Antibody substitutions against a Fibrobacter HTH protein

The target was a helix-turn-helix (HTH) domain-containing protein from Fibrobacter, possibly one domain of a longer chain.

Target sequence: MSQQNVTVKIGERQKLILNIVKENPNILQTELAERLEVRRETIYRDMKKLVDAGILSRSDSDKKCTWKVVEKF

Its site combined helices and loops, spanning a stretch from K9 to I20 and another from E34 to K49. The binder was an antibody Fv, with each chain numbered sequentially.

Starting heavy and light chains: VH: QVQLVQSGAEVKKPGSSVKVSCKASGGSFSISRGYLSWVRQAPGQGLEWMGGIYAKFGIINYAQKFQGRVTITADESTSTAYMELSSLRSEDTAVYYCARMYELDDSAVWGQGTTVTVSS VL: DIQMTQSPSSVSTSVGDRVTITCRASQDIDLDLAWYQQKPGKAPKLLIYDADILGSGVPSRFSGSGSGTDFTLTISTLQPEDFATYYCQQYWSFLYTFGGGTKVDIK

Backbone model:
Amino acid sequence: MSQQNVTVKIGERQKLILNIVKENPNILQTELAERLEVRRETIYRDMKKLVDAGILSRSDSDKKCTWKVVEKF
Amino acid sequence: QVQLVQSGAEVKKPGSSVKVSCKASGGSFSISRGYLSWVRQAPGQGLEWMGGIYAKFGIINYAQKFQGRVTITADESTSTAYMELSSLRSEDTAVYYCARMYELDDSAVWGQGTTVTVSS
Amino acid sequence: DIQMTQSPSSVSTSVGDRVTITCRASQDIDLDLAWYQQKPGKAPKLLIYDADILGSGVPSRFSGSGSGTDFTLTISTLQPEDFATYYCQQYWSFLYTFGGGTKVDIK
Repeated sequence: MSQQNVTVKIGERQKLILNIVKENPNILQTELAERLEVRRETIYRDMKKLVDAGILSRSDSDKKCTWKVVEKF
Repeated sequence: QVQLVQSGAEVKKPGSSVKVSCKASGGSFSISRGYLSWVRQAPGQGLEWMGGIYAKFGIINYAQKFQGRVTITADESTSTAYMELSSLRSEDTAVYYCARMYELDDSAVWGQGTTVTVSS
Repeated sequence: DIQMTQSPSSVSTSVGDRVTITCRASQDIDLDLAWYQQKPGKAPKLLIYDADILGSGVPSRFSGSGSGTDFTLTISTLQPEDFATYYCQQYWSFLYTFGGGTKVDIK
């Protein structure tokens, strides 16, 4: 049985994002940008990086998008 | 126009402490908006980050070099942040700046600097 | 701590020259890099943030590039007012760090 040990470094802003998303899984990325006082493009980049790293996932439906923080992070 | 205004120059003896203030004024700026940093620059030297406070999130961080000697606080009611450096040495002679270095409006705001001279 | 290695430490140059300054981070900092200009006796002034976005009121002869660990500030046609010291700074971490600075002097 193989196990992949991956250490993913995340920035301080990304940690704040994860905490906010845990409290409000339906938060809009524009709301995140307002809360963290950064440009929307900065949040878009952060969210993409967290998703690509497998730390954050998105559950989409026709009516609602929900964020899920993968618990091992 | 948003400004960070710092307290005046100080001359200190080794072993004492200094407390520098940084008041936000002008516009709709609050001292708790954004991550406020303290940065120093010794004569002829580069910029050295000391610590920062993001009061909105209850976050305070110190550079390892200053851990245990520096204390950063903010008073929302006066829109003023403070940096206190203790156990002063001659190498602490520098200009001390407060600054908010990233934000929504494509600019950074720096205080005018506070000269602290440590001499016997 | 994230170390920022800036080079060169100084450059001697002439008005009209192209100046290139580099900054290397000790780890991936994505695009979380700013460039500052500082003249003697003055607070630093923001030039570039997010690696390649011009700050407010900054002339277009300044440009930034790079991502991850390797970043560059370019002054395409140096003007007399551009003689100064330039610093890079990372903000990927809330433990901010500056590069050592690059002094751009008249030849």

All structures and outcomes were computed, and nothing was measured in a laboratory. Each variant was built on the baseline, the best design so far, and compared with it. Antibody residues are labelled heavy or light, and the others belong to the target.

Heavy Y54A, in CDR-H2, gave a predicted loss. The tyrosine had hydrogen-bonded to E37 and the backbone of L36. Alanine can make neither side-chain bond, and the complex could no longer be placed reliably, suggesting that the tyrosine helped anchor it.

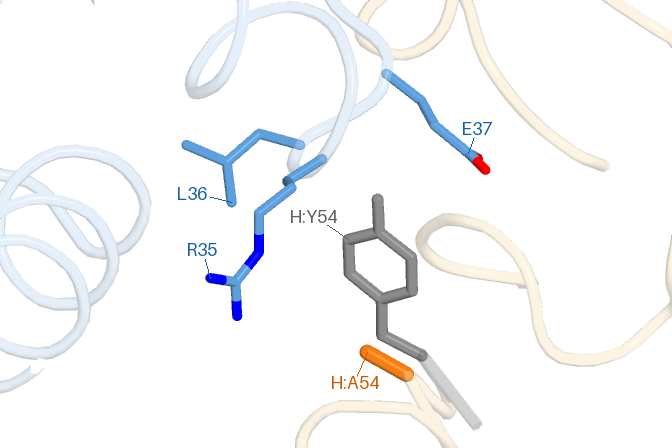
Heavy Y54A is shown near target R35, L36 and E37, with the old side chain gray, the new one orange and target residues blue. In every panel, a dashed line is a polar contact in that particular model; the discussion ignores those that don't recur across predictions.

Heavy K56S with light W92F also came out as a predicted loss. In CDR-H2, serine gave up the lysine's hydrogen bond to the R35 backbone. In CDR-L3, phenylalanine stayed against I10 and G11 but lacked the tryptophan's contact with K9 and backbone bond to E12. Either substitution could have been responsible.

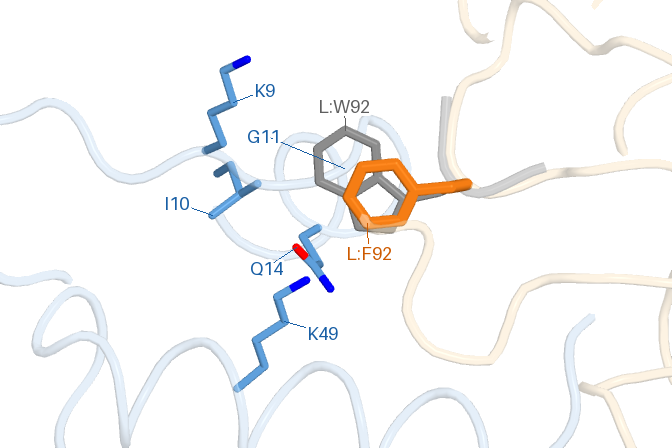
Light W92F is shown with target K9, I10, G11, Q14 and K49.

Heavy L104K, in CDR-H3, left the prediction essentially unchanged and was not kept. Like leucine, lysine lay against E37 and V38, and it also reached R39, while heavy G34 and Y54 lost their hydrogen bonds to E37. Its long aliphatic stem may have stood in for leucine, but its charge formed no salt bridge.

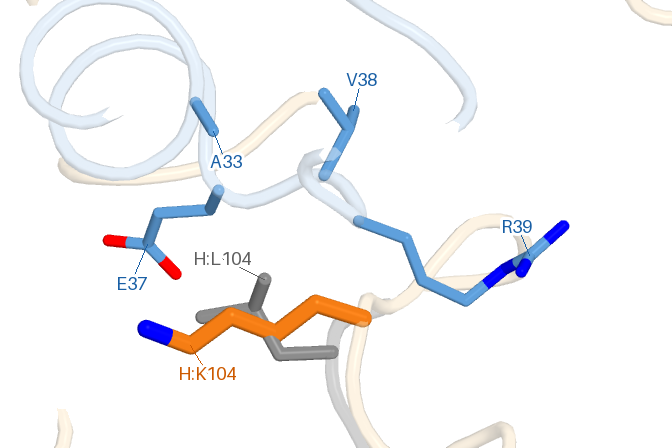
Heavy L104K is shown with target A33, E37, V38 and R39.

Heavy D105Q produced a predicted gain and became the baseline. Neither residue at this CDR-H3 position touched the target consistently, and light Y49 and D50 lost contacts with R39 and T42, respectively. The contacts did not explain the gain, though removing a charge might have affected the loop.

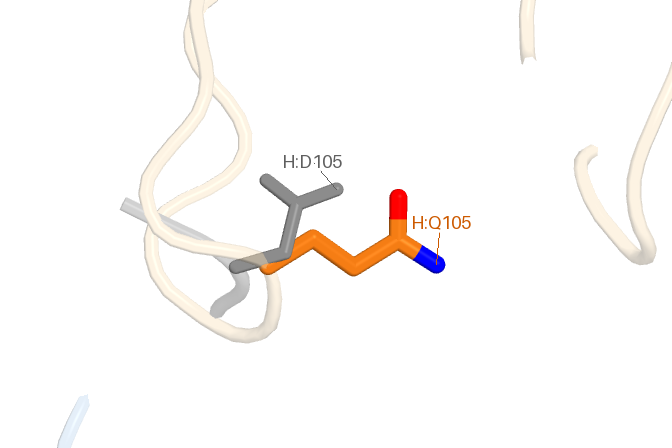
Heavy D105Q is shown with no target residue close enough to draw.

Light W92F on its own brought a large predicted loss. Phenylalanine covered K9, I10 and G11 as tryptophan had, and added a backbone hydrogen bond to E12. Across the interface, however, heavy G34 and Y54 lost their bonds to E37, and the heavy chain's nonpolar contacts shifted. The smaller ring may have altered how the whole antibody sat.

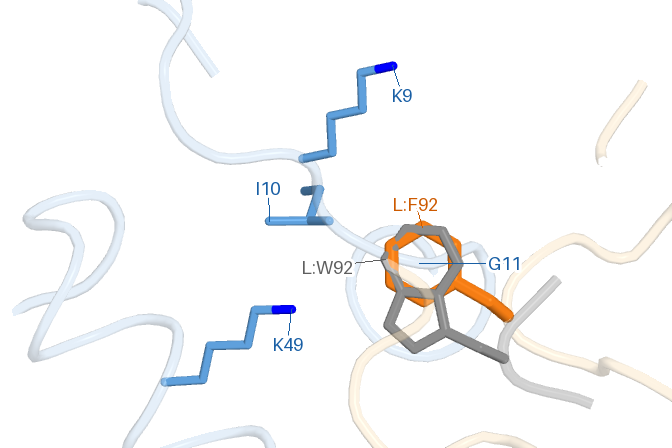
Light W92F is shown with target K9, I10, G11 and K49.

A predicted loss followed heavy F57N, in CDR-H2. Phenylalanine had rested on L16 and L36, whereas asparagine made no lasting contact. Neighbouring heavy Y54 and K56 lost their bonds to E37 and R35, although heavy R100 gained a salt bridge to E37. A small polar side chain was probably a poor cover for these leucines.

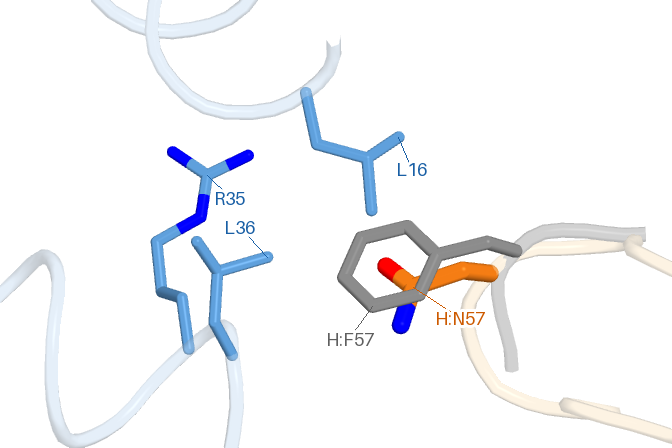
Heavy F57N is shown with target L16, R35 and L36.

Light D30Q, in CDR-L1, registered a predicted loss. Aspartate had formed salt bridges with R45 and K49 while lying near the like-charged D46. Glutamine still touched K49 and hydrogen-bonded to Q14, and light D50 picked up R45. The lost attraction apparently outweighed any relief from repulsion.

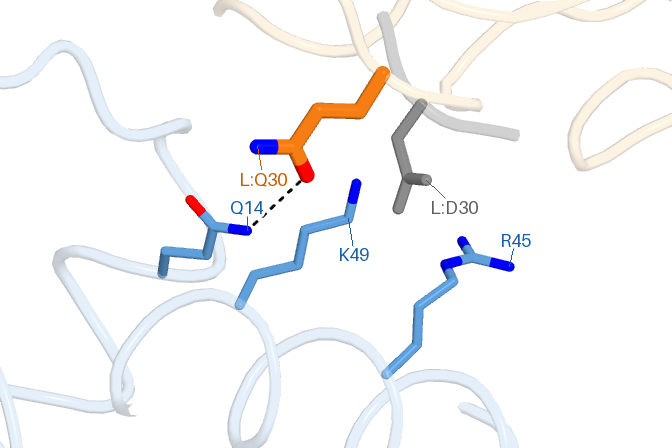
Light D30Q is shown with target Q14, R45 and K49.

With light L95P came a predicted gain, and it joined heavy D105Q in the baseline. Neither residue engaged the target directly, so proline may have acted by restricting the shape of CDR-L3. Heavy Y54 now met L16, heavy F57 reached I20 and light D50 regained its bond to T42, while light W92 left K9 and light F94 left L16.

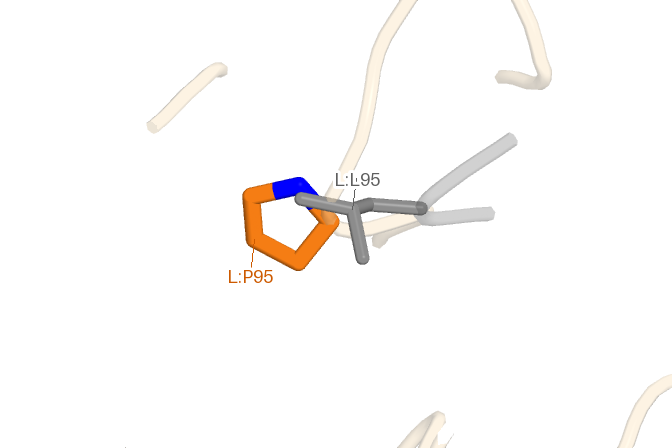
Light L95P is shown with no target residue close enough to draw.

Pairing heavy K56H with heavy F57N led to a predicted loss. Histidine did not replace the lysine's bond to the R35 backbone, and asparagine only grazed L16 where phenylalanine had covered L16, I20 and L36. Heavy R100 again paired with E37 as other bonds to it disappeared. The result echoed heavy F57N alone, leaving the histidine's share unknown.

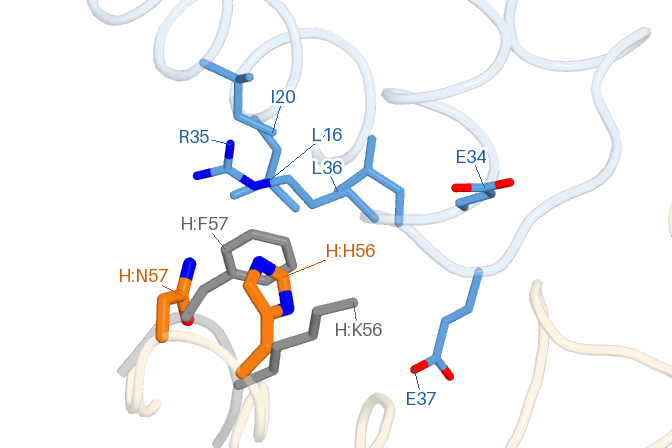
Heavy K56H and F57N are shown with target L16, I20, E34, R35, L36 and E37.

Heavy F57W with heavy Y102L was a predicted loss as well. Tryptophan touched I20 and R35 but neither leucine, and heavy Y54 and K56 lost their bonds to E37 and R35. In CDR-H3, heavy Y102 had lain against R13, while its replacement merely brushed E37. The larger ring may have fitted badly, but the two effects could not be separated.

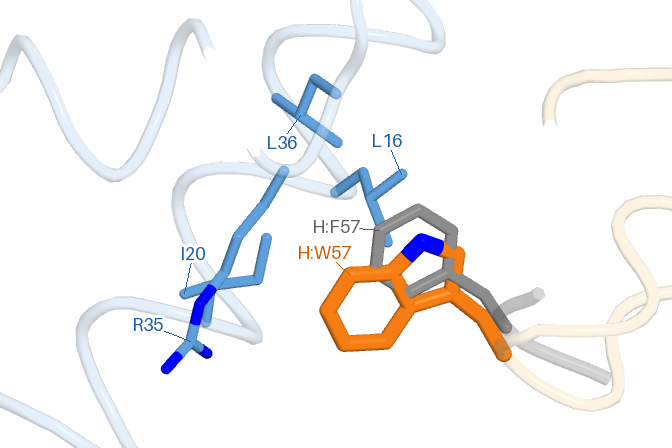
Heavy F57W is shown with target L16, I20, R35 and L36.

For light L31T, in CDR-L1, the outcome was a predicted loss. Threonine traded the leucine's packing against R45 for a hydrogen bond, while heavy F57 slipped from L16 and heavy L104 from V38. An exposed hydrogen bond competes with water and may have been worth less than nonpolar contact with the arginine.

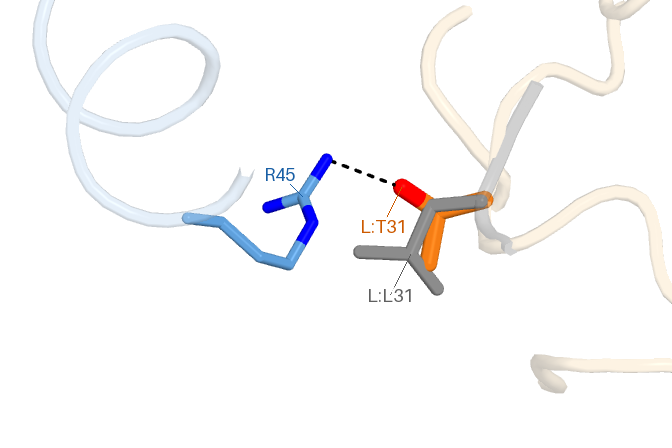
Light L31T is shown with target R45.

Light I53V, in CDR-L2, made no appreciable predicted difference and was set aside. Isoleucine had leaned on R39, which the shorter valine scarcely reached, suggesting that this contact contributed little.

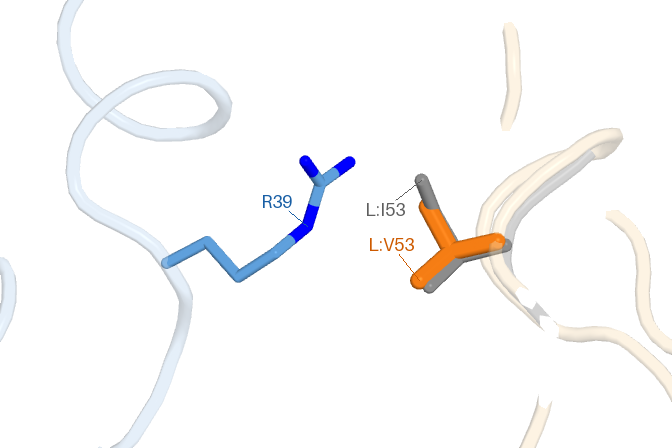
Light I53V is shown with target R39.

Heavy F57Y resulted in a predicted loss. Tyrosine kept L16 but left I20 and L36. Heavy Y54 lost its bonds to L36 and E37, and heavy G34 its bond to E37. The added hydroxyl probably suited this nonpolar patch poorly and displaced the neighbouring residues.

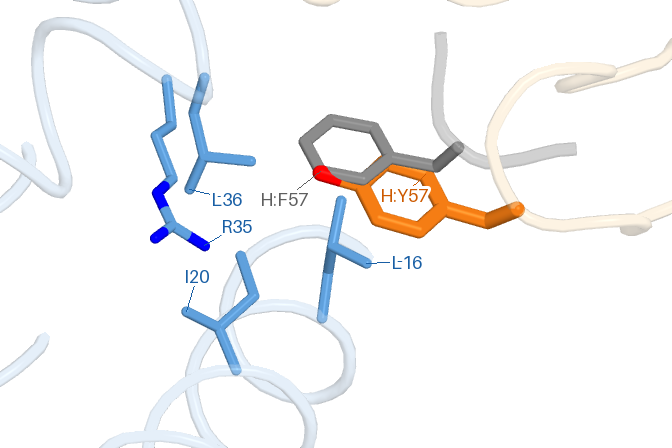
Heavy F57Y is shown with target L16, I20, R35 and L36.

Together, heavy L104Y and light D32S yielded a predicted loss. Tyrosine retained the leucine's contact with E37 but not V38. In CDR-L1, serine hardly reached R13, with which aspartate had formed a salt bridge. Losing that charge pair was a plausible cause, although neither substitution was tested alone.

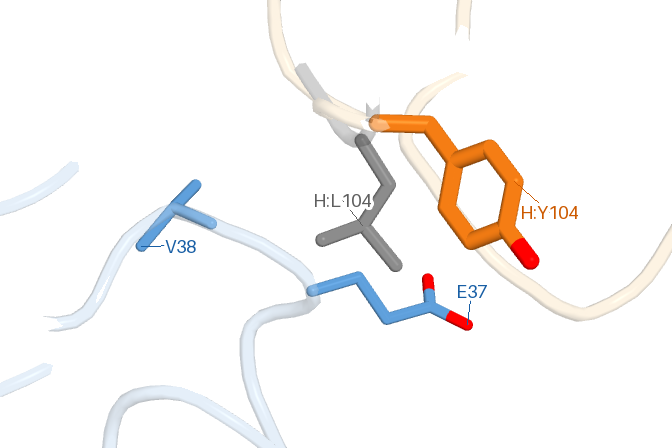
Heavy L104Y is shown with target E37 and V38.

Light W92F with light F94Y delivered a predicted gain, and both entered the baseline. Light F92 kept the tryptophan's contacts with I10 and G11 and its backbone bond to E12, exchanging Q14 for K9. Light Y94, like the phenylalanine before it, lay against E12 and made a backbone hydrogen bond to it. Light Y96 also came against E12, and light D30 bonded to Q14. Light W92F alone had fared much worse, so its effect seemed to depend on its neighbours. Because this baseline also carried light L95P, the credit could not go to light F94Y alone.

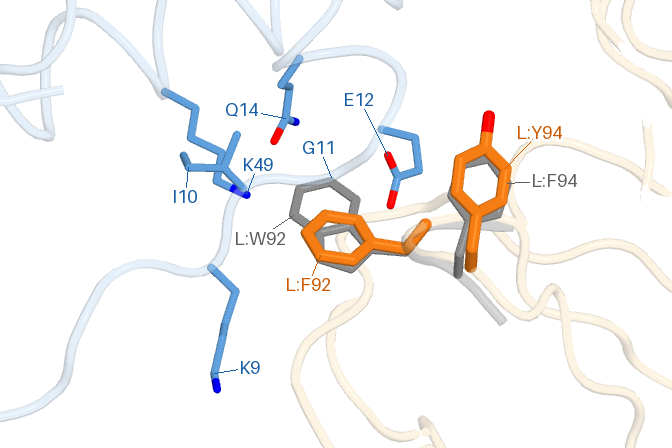
Light W92F and F94Y are shown with target K9, I10, G11, E12, Q14 and K49.

That variant was the best overall, carrying heavy D105Q and light W92F, F94Y and L95P. It showed a large predicted gain over the start and a confidently modelled interface.

Final heavy and light chains: VH: QVQLVQSGAEVKKPGSSVKVSCKASGGSFSISRGYLSWVRQAPGQGLEWMGGIYAKFGIINYAQKFQGRVTITADESTSTAYMELSSLRSEDTAVYYCARMYELQDSAVWGQGTTVTVSS VL: DIQMTQSPSSVSTSVGDRVTITCRASQDIDLDLAWYQQKPGKAPKLLIYDADILGSGVPSRFSGSGSGTDFTLTISTLQPEDFATYYCQQYFSYPYTFGGGTKVDIK

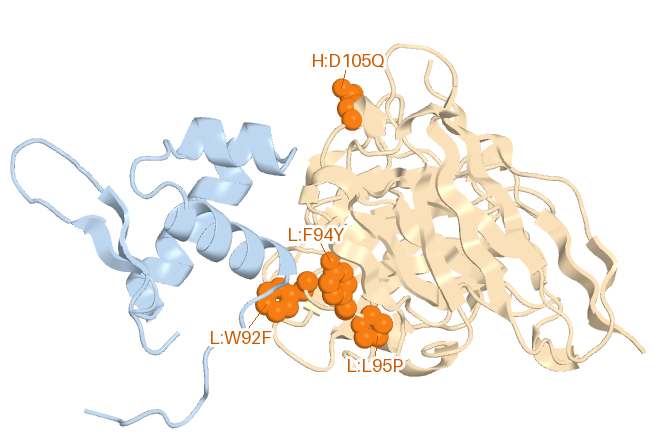
The final complex is shown with the target pale blue, the binder pale orange and side chains that differ from the start as orange spheres.

On the heavy chain, the predictions favored tyrosine at 54 for hydrogen bonds to L36 and E37, and phenylalanine at 57 over L16, I20 and L36. Lysine at 56, bonded to the R35 backbone, also stayed, though it was never changed alone. On the light chain, they favored aspartate at 30 facing K49, leucine at 31 against R45 and, less certainly, aspartate at 32 facing R13. Aromatic residues at light 92 and 94 lined the stretch from K9 to E12, with F92 and Y94 favored as a pair alongside P95. Glutamine at heavy 105 helped without direct contact.

The predictions argued against cutting heavy Y54 back to alanine, putting polar groups at heavy 57, neutralizing light D30, replacing light L31 with threonine, or introducing light W92F without the accompanying CDR-L3 changes.